The target is a Zn-dependent hydrolase (annotated as including glyoxylase) from Ktedonobacteraceae.

Target sequence: MGVESKEMVMSESLQQLAENIWIFPRDRDANKVQPNVGVICTATQTVLIDSGNSPSHARRIQAALEKIQAPPVTHIIYTHHHWDHTFGACVFGAPVIAHDLCQELLTHSAEQLSRQQESAQHNPLAQAIERESTFRYILPSTTFARTMTLSLDGLTLELEHVGGAHAADSIVVRIKERGVMFLGDCYYPPPAYQQSDKQKTNWSMLASFIKEPGFDIFVEGHSNPLKGAAFLKRLSISLMARI

Starting minibinder sequence: EDASINLFLEMLLQHLERQLYFLRERRLDRDDDDDDDADADDRTAERLVQAAQRRMVAMYQGGASPDTIQNFQRGIVDALANGNIDRMAYLLDQ

Predicted starting complex, target first:
Amino acid sequence: MGVESKEMVMSESLQQLAENIWIFPRDRDANKVQPNVGVICTATQTVLIDSGNSPSHARRIQAALEKIQAPPVTHIIYTHHHWDHTFGACVFGAPVIAHDLCQELLTHSAEQLSRQQESAQHNPLAQAIERESTFRYILPSTTFARTMTLSLDGLTLELEHVGGAHAADSIVVRIKERGVMFLGDCYYPPPAYQQSDKQKTNWSMLASFIKEPGFDIFVEGHSNPLKGAAFLKRLSISLMARI
Amino acid sequence: EDASINLFLEMLLQHLERQLYFLRERRLDRDDDDDDDADADDRTAERLVQAAQRRMVAMYQGGASPDTIQNFQRGIVDALANGNIDRMAYLLDQ
């Protein structure tokens, strides 16, 4: 079946959302944990929003950047500390910006992984990480507590800590000149291991971002980018009636 | 004790979380008028996925091997990919 090969090739291409703004798209296959990775390209710089789930994922992103002749990656911004957003950073060699708590959580995780890899105990995940011989945690070298602004050849990236039940270190990235906001996973339910009977998507948090004036495109971690006005209409009709 | 930081368990649970997102996307993509039975099936599958996540946490806390937890998770994912809600319920009853 040749159709499957074409669909796999499509998932290896950057999708342009606006001038200067692309994503390496999430994988629609529900058996994959491949989130969207943001790509902000100016005349001289490329900034990534998250970094992929692995060195392998990041190398696919790197290949896609080369196809469009993107400028060098100069910064990576982590939306939050989860592995599927941070494990690809080691491929790019760029400094990382994130919230203060993201740095703390990743430092702890890196120490734990080192202890697990030193153990004689067999662990399939540790073996998979060892086969990715280039993997290492890349910790944020620049952090912020509440907000931070990054200027790129006239574009402005406004980073804001929003927290939330999914990951307390969650930030959003606003690009007002293009009407695009990167949300990561900030409105998603808490992870199952945090023991909540109330595994609820925070729809009101999402709605508040979508209602913010001047933005039309909202990039979340694991679904297609949302078009604000159209999504609000669908949400009010379909999901809010079911709450 | 910080049992919530085991990366292996986190990765397996997140595979199931991805399934929840897929089911929600599917419901959002359907026309309101047409398919109440499919919506009901998807809500049932969501409840069973969440129950599976809770079972995996309990298995981990009870000392189940990584392979046992992974095999359970694979069974749930395979059943869900085939639309087999009865199989999911069976695995949860084990």

All structures and effects described here are computational predictions, assessed at the binding interface rather than measured.

## Step 1: Y21→E

Binder Y21, in the first helix, rests against target Y188 and H222. Replacing it with glutamate is predicted to be neutral, so the starting design remains the running best. The pose shifts, and E21 forms a salt bridge with target R234, which may compensate for the lost aromatic packing.

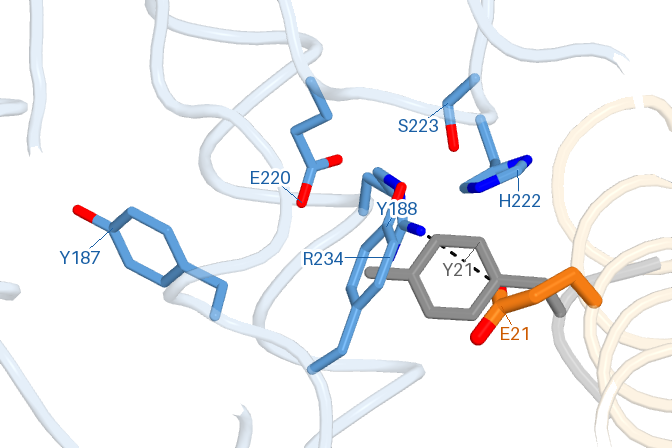
Y21→E near target Y188, H222 and R234, with the old side chain in gray, the new one in orange and target residues in blue. Here and below, any dashes link polar atoms that lie close in one sampled model; the text goes by what most predictions agree on, which may be fewer bonds.

## Step 2: R24→L and D32→N

Binder R24 hydrogen-bonds to target T201, while D32, in the binder's second helix, only grazes target I237. The predicted effect of mutating both is strongly negative, and the variant cannot be placed reliably. Leucine cannot hydrogen-bond to T201, a plausible cause, although D32→N may contribute.

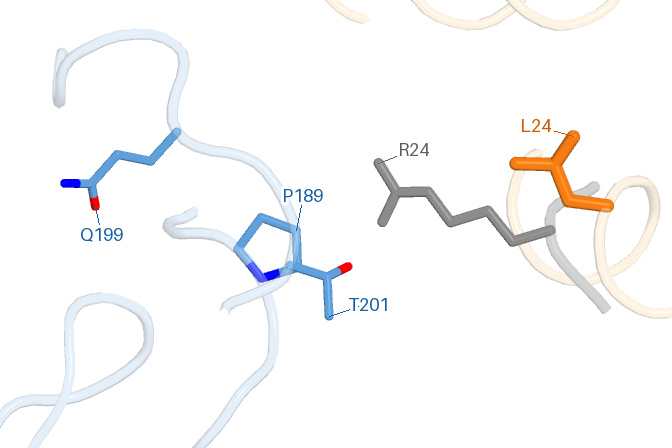
R24→L near target P189, Q199 and T201.

## Step 3: Y21→V and E25→Q

This step pairs a mutation of binder Y21, the neighbor of target Y188 and H222, with one of E25, which forms a salt bridge with target R26 and a hydrogen bond with S223. The variant is predicted to bind far more weakly, and its pose is uncertain. Losing the ring and the charge together may leave this end of the helix poorly anchored.

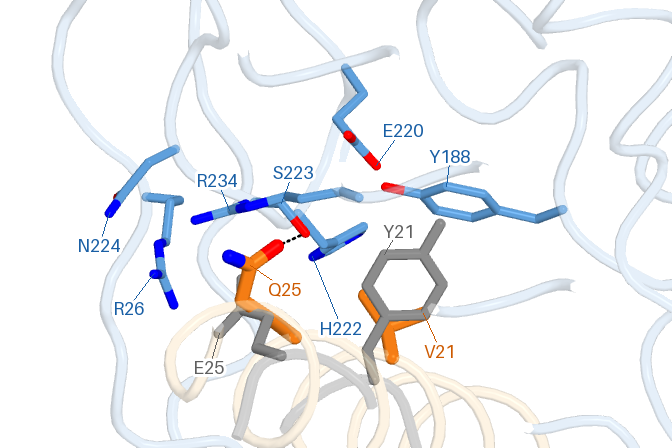
Y21→V and E25→Q near target R26, Y188, H222 and S223.

## Step 4: L13→F and D32→Q

Binder L13 lies against target A192 and Y193, and D32 sits at the fringe, by target I237. Together the mutations are predicted to be highly deleterious. No dependable pose emerges. Phenylalanine may be too bulky for the space beside A192, but its effect cannot be separated from that of D32→Q.

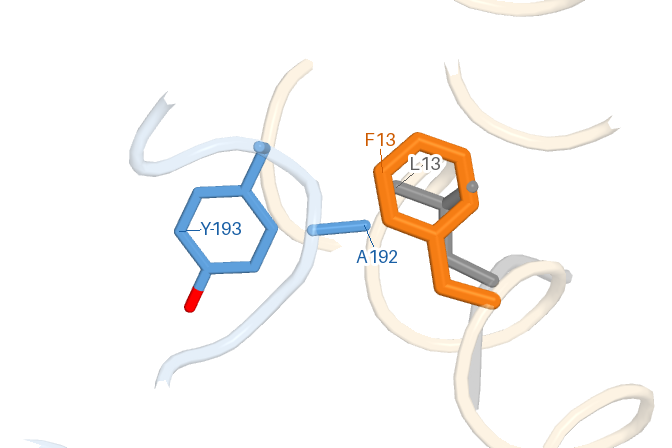
L13→F near target A192 and Y193, with the variant laid onto the earlier design's pose.

## Step 5: Q14→F

Binder Q14, midway along the first helix, touches target V33 and hydrogen-bonds to W83 and D84. Phenylalanine here is predicted to be very harmful, leaving the binding mode unresolved. Its ring can neither donate nor accept a conventional hydrogen bond, which suggests that this site needs a polar side chain.

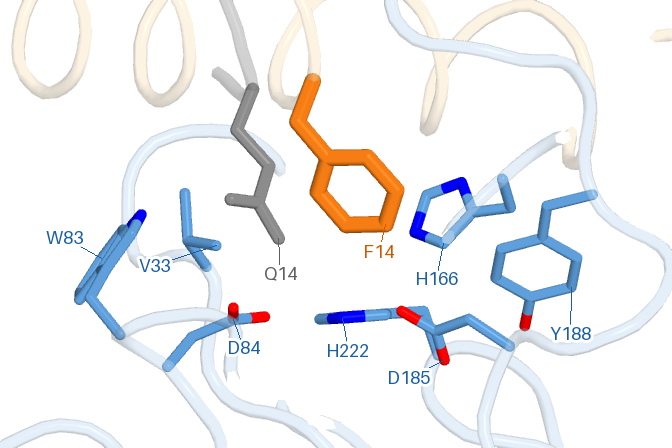
Q14→F near target V33, W83, D84 and H222.

## Step 6: L7→P

Binder L7 occupies a hydrophobic patch formed by target W83, F87 and L125. With proline, the predicted effect is negative. P7 only brushes target S109, Q112, Q116 and Y137, and the pose shifts, separating binder L13 from target A192 and binder Q14 from target D84. Proline is probably too short to fill the patch, and it may also distort the helix.

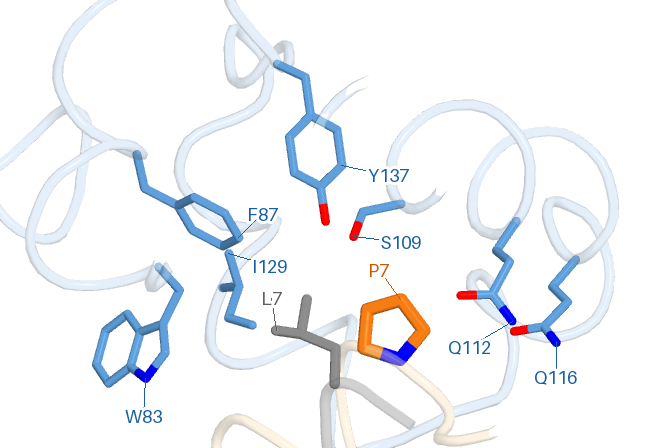
L7→P near target W83, F87, Q112 and Y137.

## Step 7: E17→Q

Binder E17 makes only glancing contact with target H166 and P189. Its mutation to glutamine is nevertheless predicted to weaken binding greatly, and no trustworthy complex results. The contacts do not explain this. Since the two side chains are similar in shape, the negative charge may be what matters.

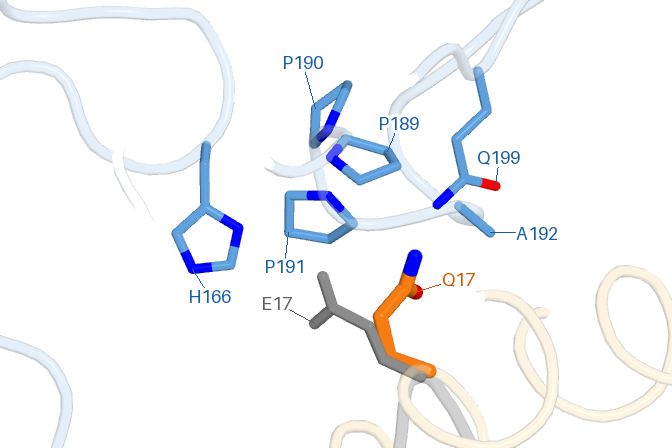
E17→Q near target H166, P189 and P190.

## Step 8: I5→M and E25→D

Binder I5 skims target Q112, while E25 engages target R26 and S223. The double mutant is predicted to bind more weakly. M5 makes no lasting contact, and D25 keeps the hydrogen bond to S223 but pairs with target R234 instead of R26. The shorter acid may be unable to reach R26, though neither mutation is tested alone.

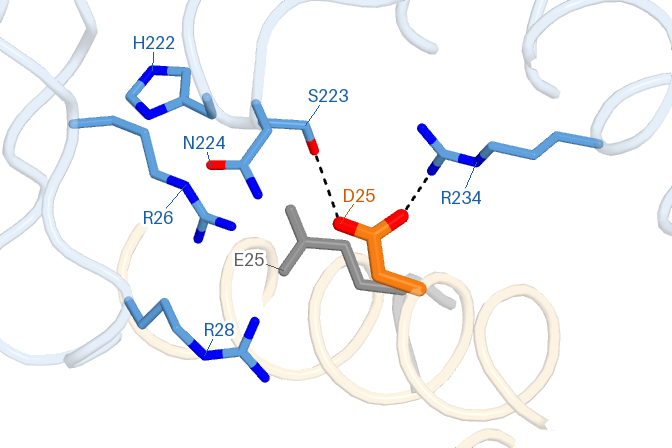
E25→D near target R26, S223 and R234.

## Step 9: R24→L and I85→L

Binder R24, the hydrogen-bond partner of target T201, is mutated alongside I85, which lies in the binder's fourth helix without a steady target contact. This combination is predicted to be strongly deleterious, and its placement is again unreliable. R24→L is shared with step 2, making it the likelier cause without proving it.

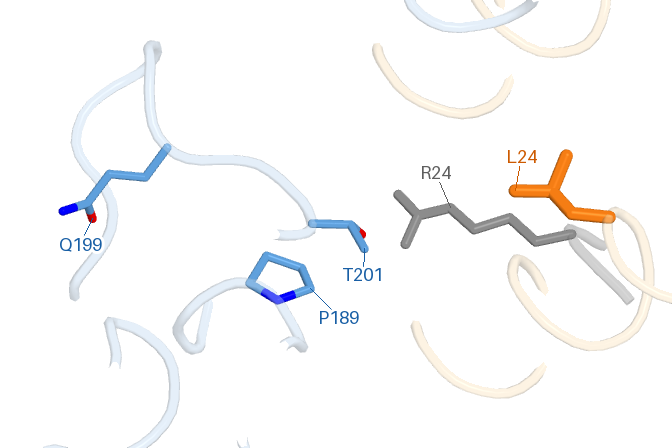
R24→L near target P189, Q199 and T201.

## Step 10: D2→E and L7→M

Binder D2 sits in the N-terminal loop with no persistent target contact, whereas L7 meets target W83, F87 and L125. The predicted effect is large and negative, and the model settles on no convincing pose. Flexible, unbranched methionine may fit the patch less well than leucine, but this step alone cannot separate the mutations.

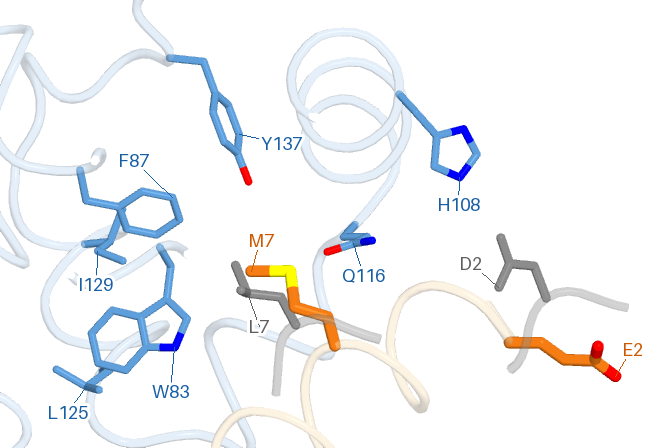
D2→E and L7→M, with target W83, F87 and L125.

## Step 11: E25→I and R27→K

Binder E25 interacts with target R26 and S223, and binder R27 has no regular partner on the target. Mutating both is predicted to be very harmful, with the docking left in doubt. Isoleucine can form neither of glutamate's polar interactions, a likely explanation, although E25 is never mutated on its own.

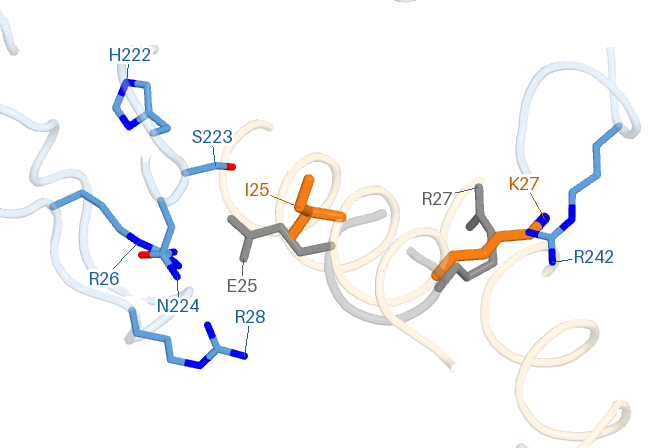
E25→I and R27→K near target R26, S223 and N224, with the variant laid onto the earlier design's pose.

## Step 12: R18→K

Binder R18 hydrogen-bonds to the backbone of target D27 and touches A30, while lying close to the like charge of target R26. The lysine variant is predicted to bind more weakly. K18 bonds to the backbone of target K32 and leans on H222. Elsewhere, binder L7, L13 and Q14 lose their packing against target W83, A192 and V33, respectively, so the cost may come from loosening along the helix.

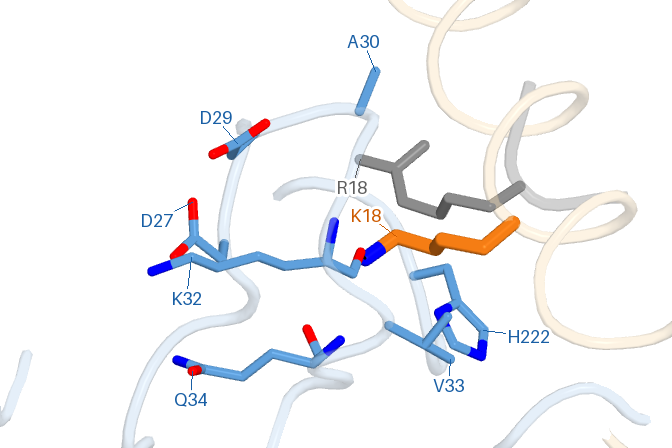
R18→K near target D27, A30, K32 and H222.

## Step 13: Q14→L

Leucine replaces binder Q14, which contacts target V33 and hydrogen-bonds to W83 and D84. The predicted effect is strongly negative, and the complex is poorly defined. Because leucine is close to glutamine in size, this result and step 5 point to lost hydrogen bonding more than to crowding.

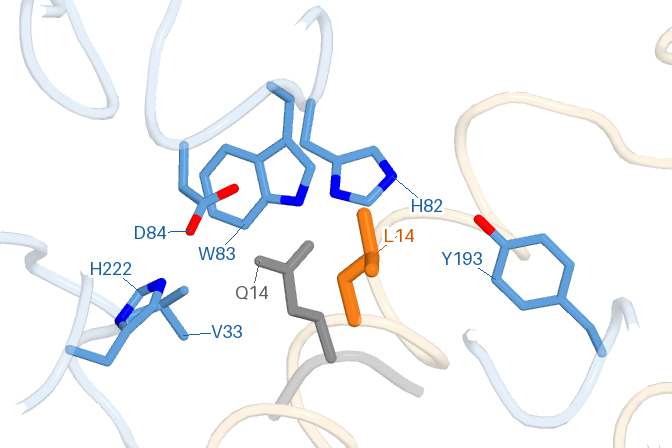
Q14→L near target V33, H82, W83 and D84.

## Step 14: D2→E

Binder D2, which has no steady target contact, is now mutated alone. The change is predicted to be beneficial, and this variant becomes the running best. E2 also lacks a stable partner, and binder L7 loses contact with target L125, so the contacts do not account for the gain. The result does implicate L7→M in the outcome of step 10.

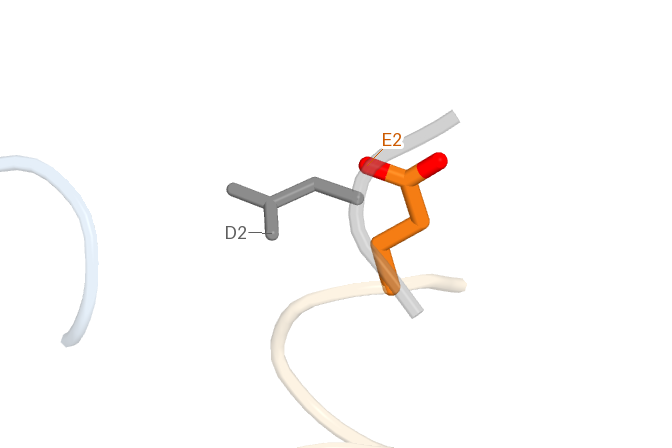
D2→E, with the old binder laid onto the new pose and no target residue close enough to be drawn.

## Step 15: R18→N and F22→R

In the running best, binder R18 bonds to the backbone of target D27, touches A30 and H222, and lies near R26. Binder F22 has no steady contact. The double mutant is predicted to bind more tightly, and both mutations are carried forward.

N18 hydrogen-bonds to the backbone of target A30 and K32 and nestles against A30 and V33. R22 bonds to the backbone of target R28 and lies along R28 and A30, although it too is near R26. Binder E25 gains a bond to the backbone of target N224, while binder Q14 loses its bond to target D84. Fuller hydrogen bonding to the target's loop backbone probably explains the gain, which belongs to the pair.

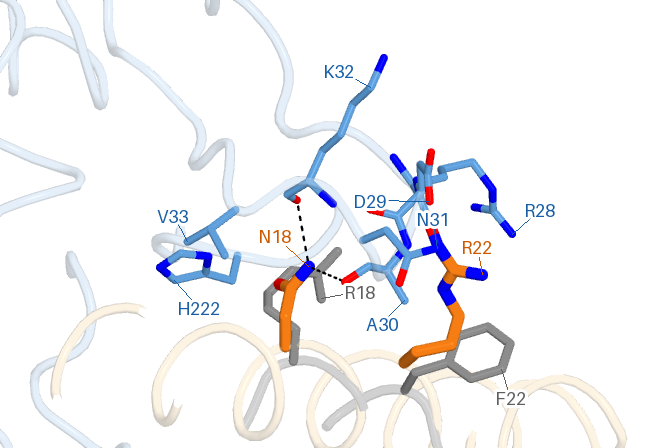
R18→N and F22→R near target R28, A30, K32 and V33.

## Step 16: Y21→F and R22→L

Binder Y21 rests on target Y188 and H222, and R22 contacts target R28 and A30, bonding to the R28 backbone near R26. These mutations are predicted to be highly deleterious, so the running best stands. F21 and L22 preserve the packing, but the backbone bond disappears, as does the tyrosine hydroxyl. Binder M11 also leaves target L125. Neither relief from repulsion by R26 nor a new salt bridge between binder E25 and target R28 seems to offset these losses.

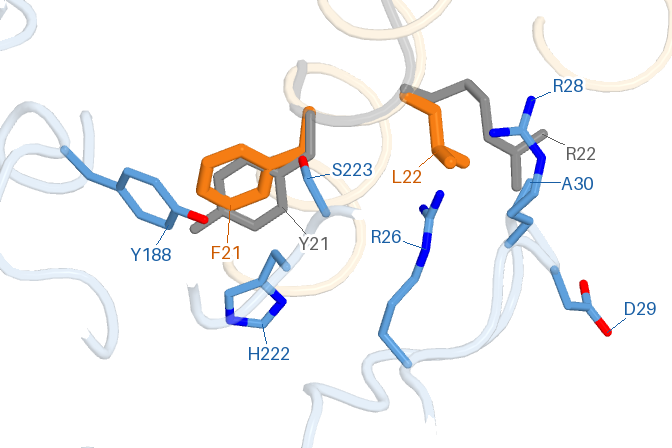
Y21→F and R22→L near target R28, A30, Y188 and H222.

## Step 17: L13→I and Q14→H

Binder L13 sits against target A192 and Y193, and Q14 now lies against target V33 and W83. The predicted effect is positive, and the variant becomes the running best. I13 keeps leucine's partners, while H14 fits against target H82, W83 and Y193 and hydrogen-bonds to the latter two. Histidine offers both a ring and the polar atoms that phenylalanine and leucine lack. It is the likelier source of the gain, although I13 may contribute.

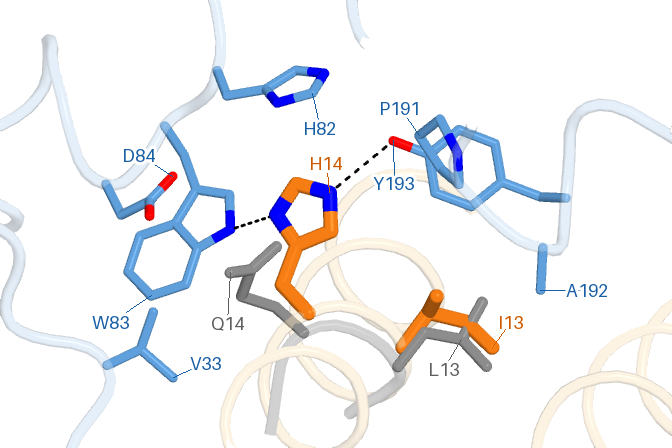
L13→I and Q14→H near target H82, W83, A192 and Y193.

## Step 18: A3→R and D33→V

Binder A3, at the start of the first helix, touches target Q112 and Q116, while D33, in the second helix, has no consistent contact. The pair is predicted to be harmless but no improvement, and is not retained. R3 lies against target H108, V33 on the binder finds no partner, and binder D31 gains a salt bridge with target R234. These peripheral exchanges appear to balance out.

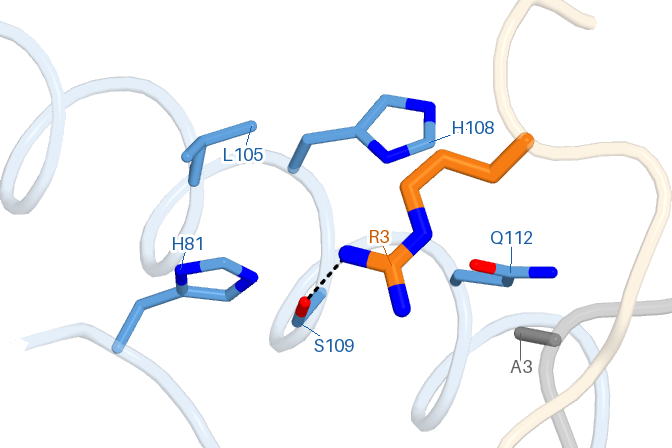
A3→R near target H108 and Q112, with the old binder laid onto the new pose.

## The resulting design

The best design overall is that of step 17, carrying D2→E, L13→I, Q14→H, R18→N and F22→R. It has a confidently modelled interface and is predicted to bind far more tightly than the starting design.

Final sequence: EEASINLFLEMLIHHLENQLYRLRERRLDRDDDDDDDADADDRTAERLVQAAQRRMVAMYQGGASPDTIQNFQRGIVDALANGNIDRMAYLLDQ

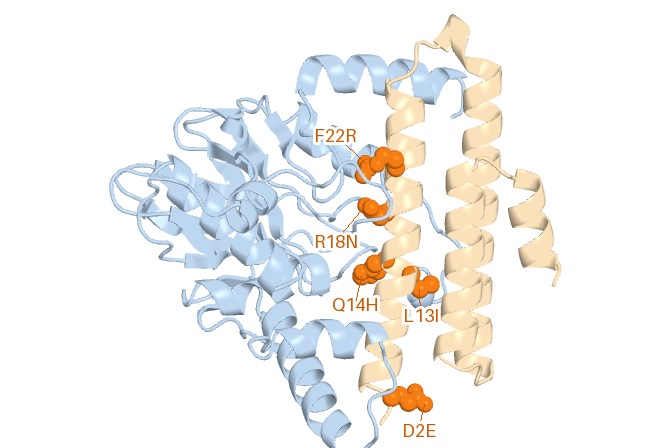
The final complex, with the target in pale blue, the binder in pale orange and side chains that differ from the start as orange spheres.

## What the target favors

The predictions favor a binder whose first helix is largely hydrophobic at one end and polar at the other. Binder L7, F8 and M11 cover the patch around target W83, F87 and L125, with leucine preferred at position 7. Position 13 suits a branched aliphatic residue against target A192 and Y193, supported by Q53 and V57 from the binder's second helix. Position 14 needs hydrogen-bonding capacity, and histidine supplies it between target W83 and Y193.

Further along, binder H15, N18, Q19 and R22 provide polar side chains for the backbone of the target loop from D27 to K32. Binder Y21 meets target Y188 and H222, though glutamate is tolerated there. Binder E25 and D29 complement target R26 and R234. Binder E17 is worth keeping despite its slight contacts, and E2 is favored for reasons that remain unclear.

The predictions argue against proline or methionine at binder position 7, nonpolar residues at 14, glutamine at 17 and lysine at 18. On the weaker evidence of paired mutations, they also discourage phenylalanine at 13, leucine at 24, shortening or neutralizing E25, and stripping the polar groups from positions 21 and 22 together.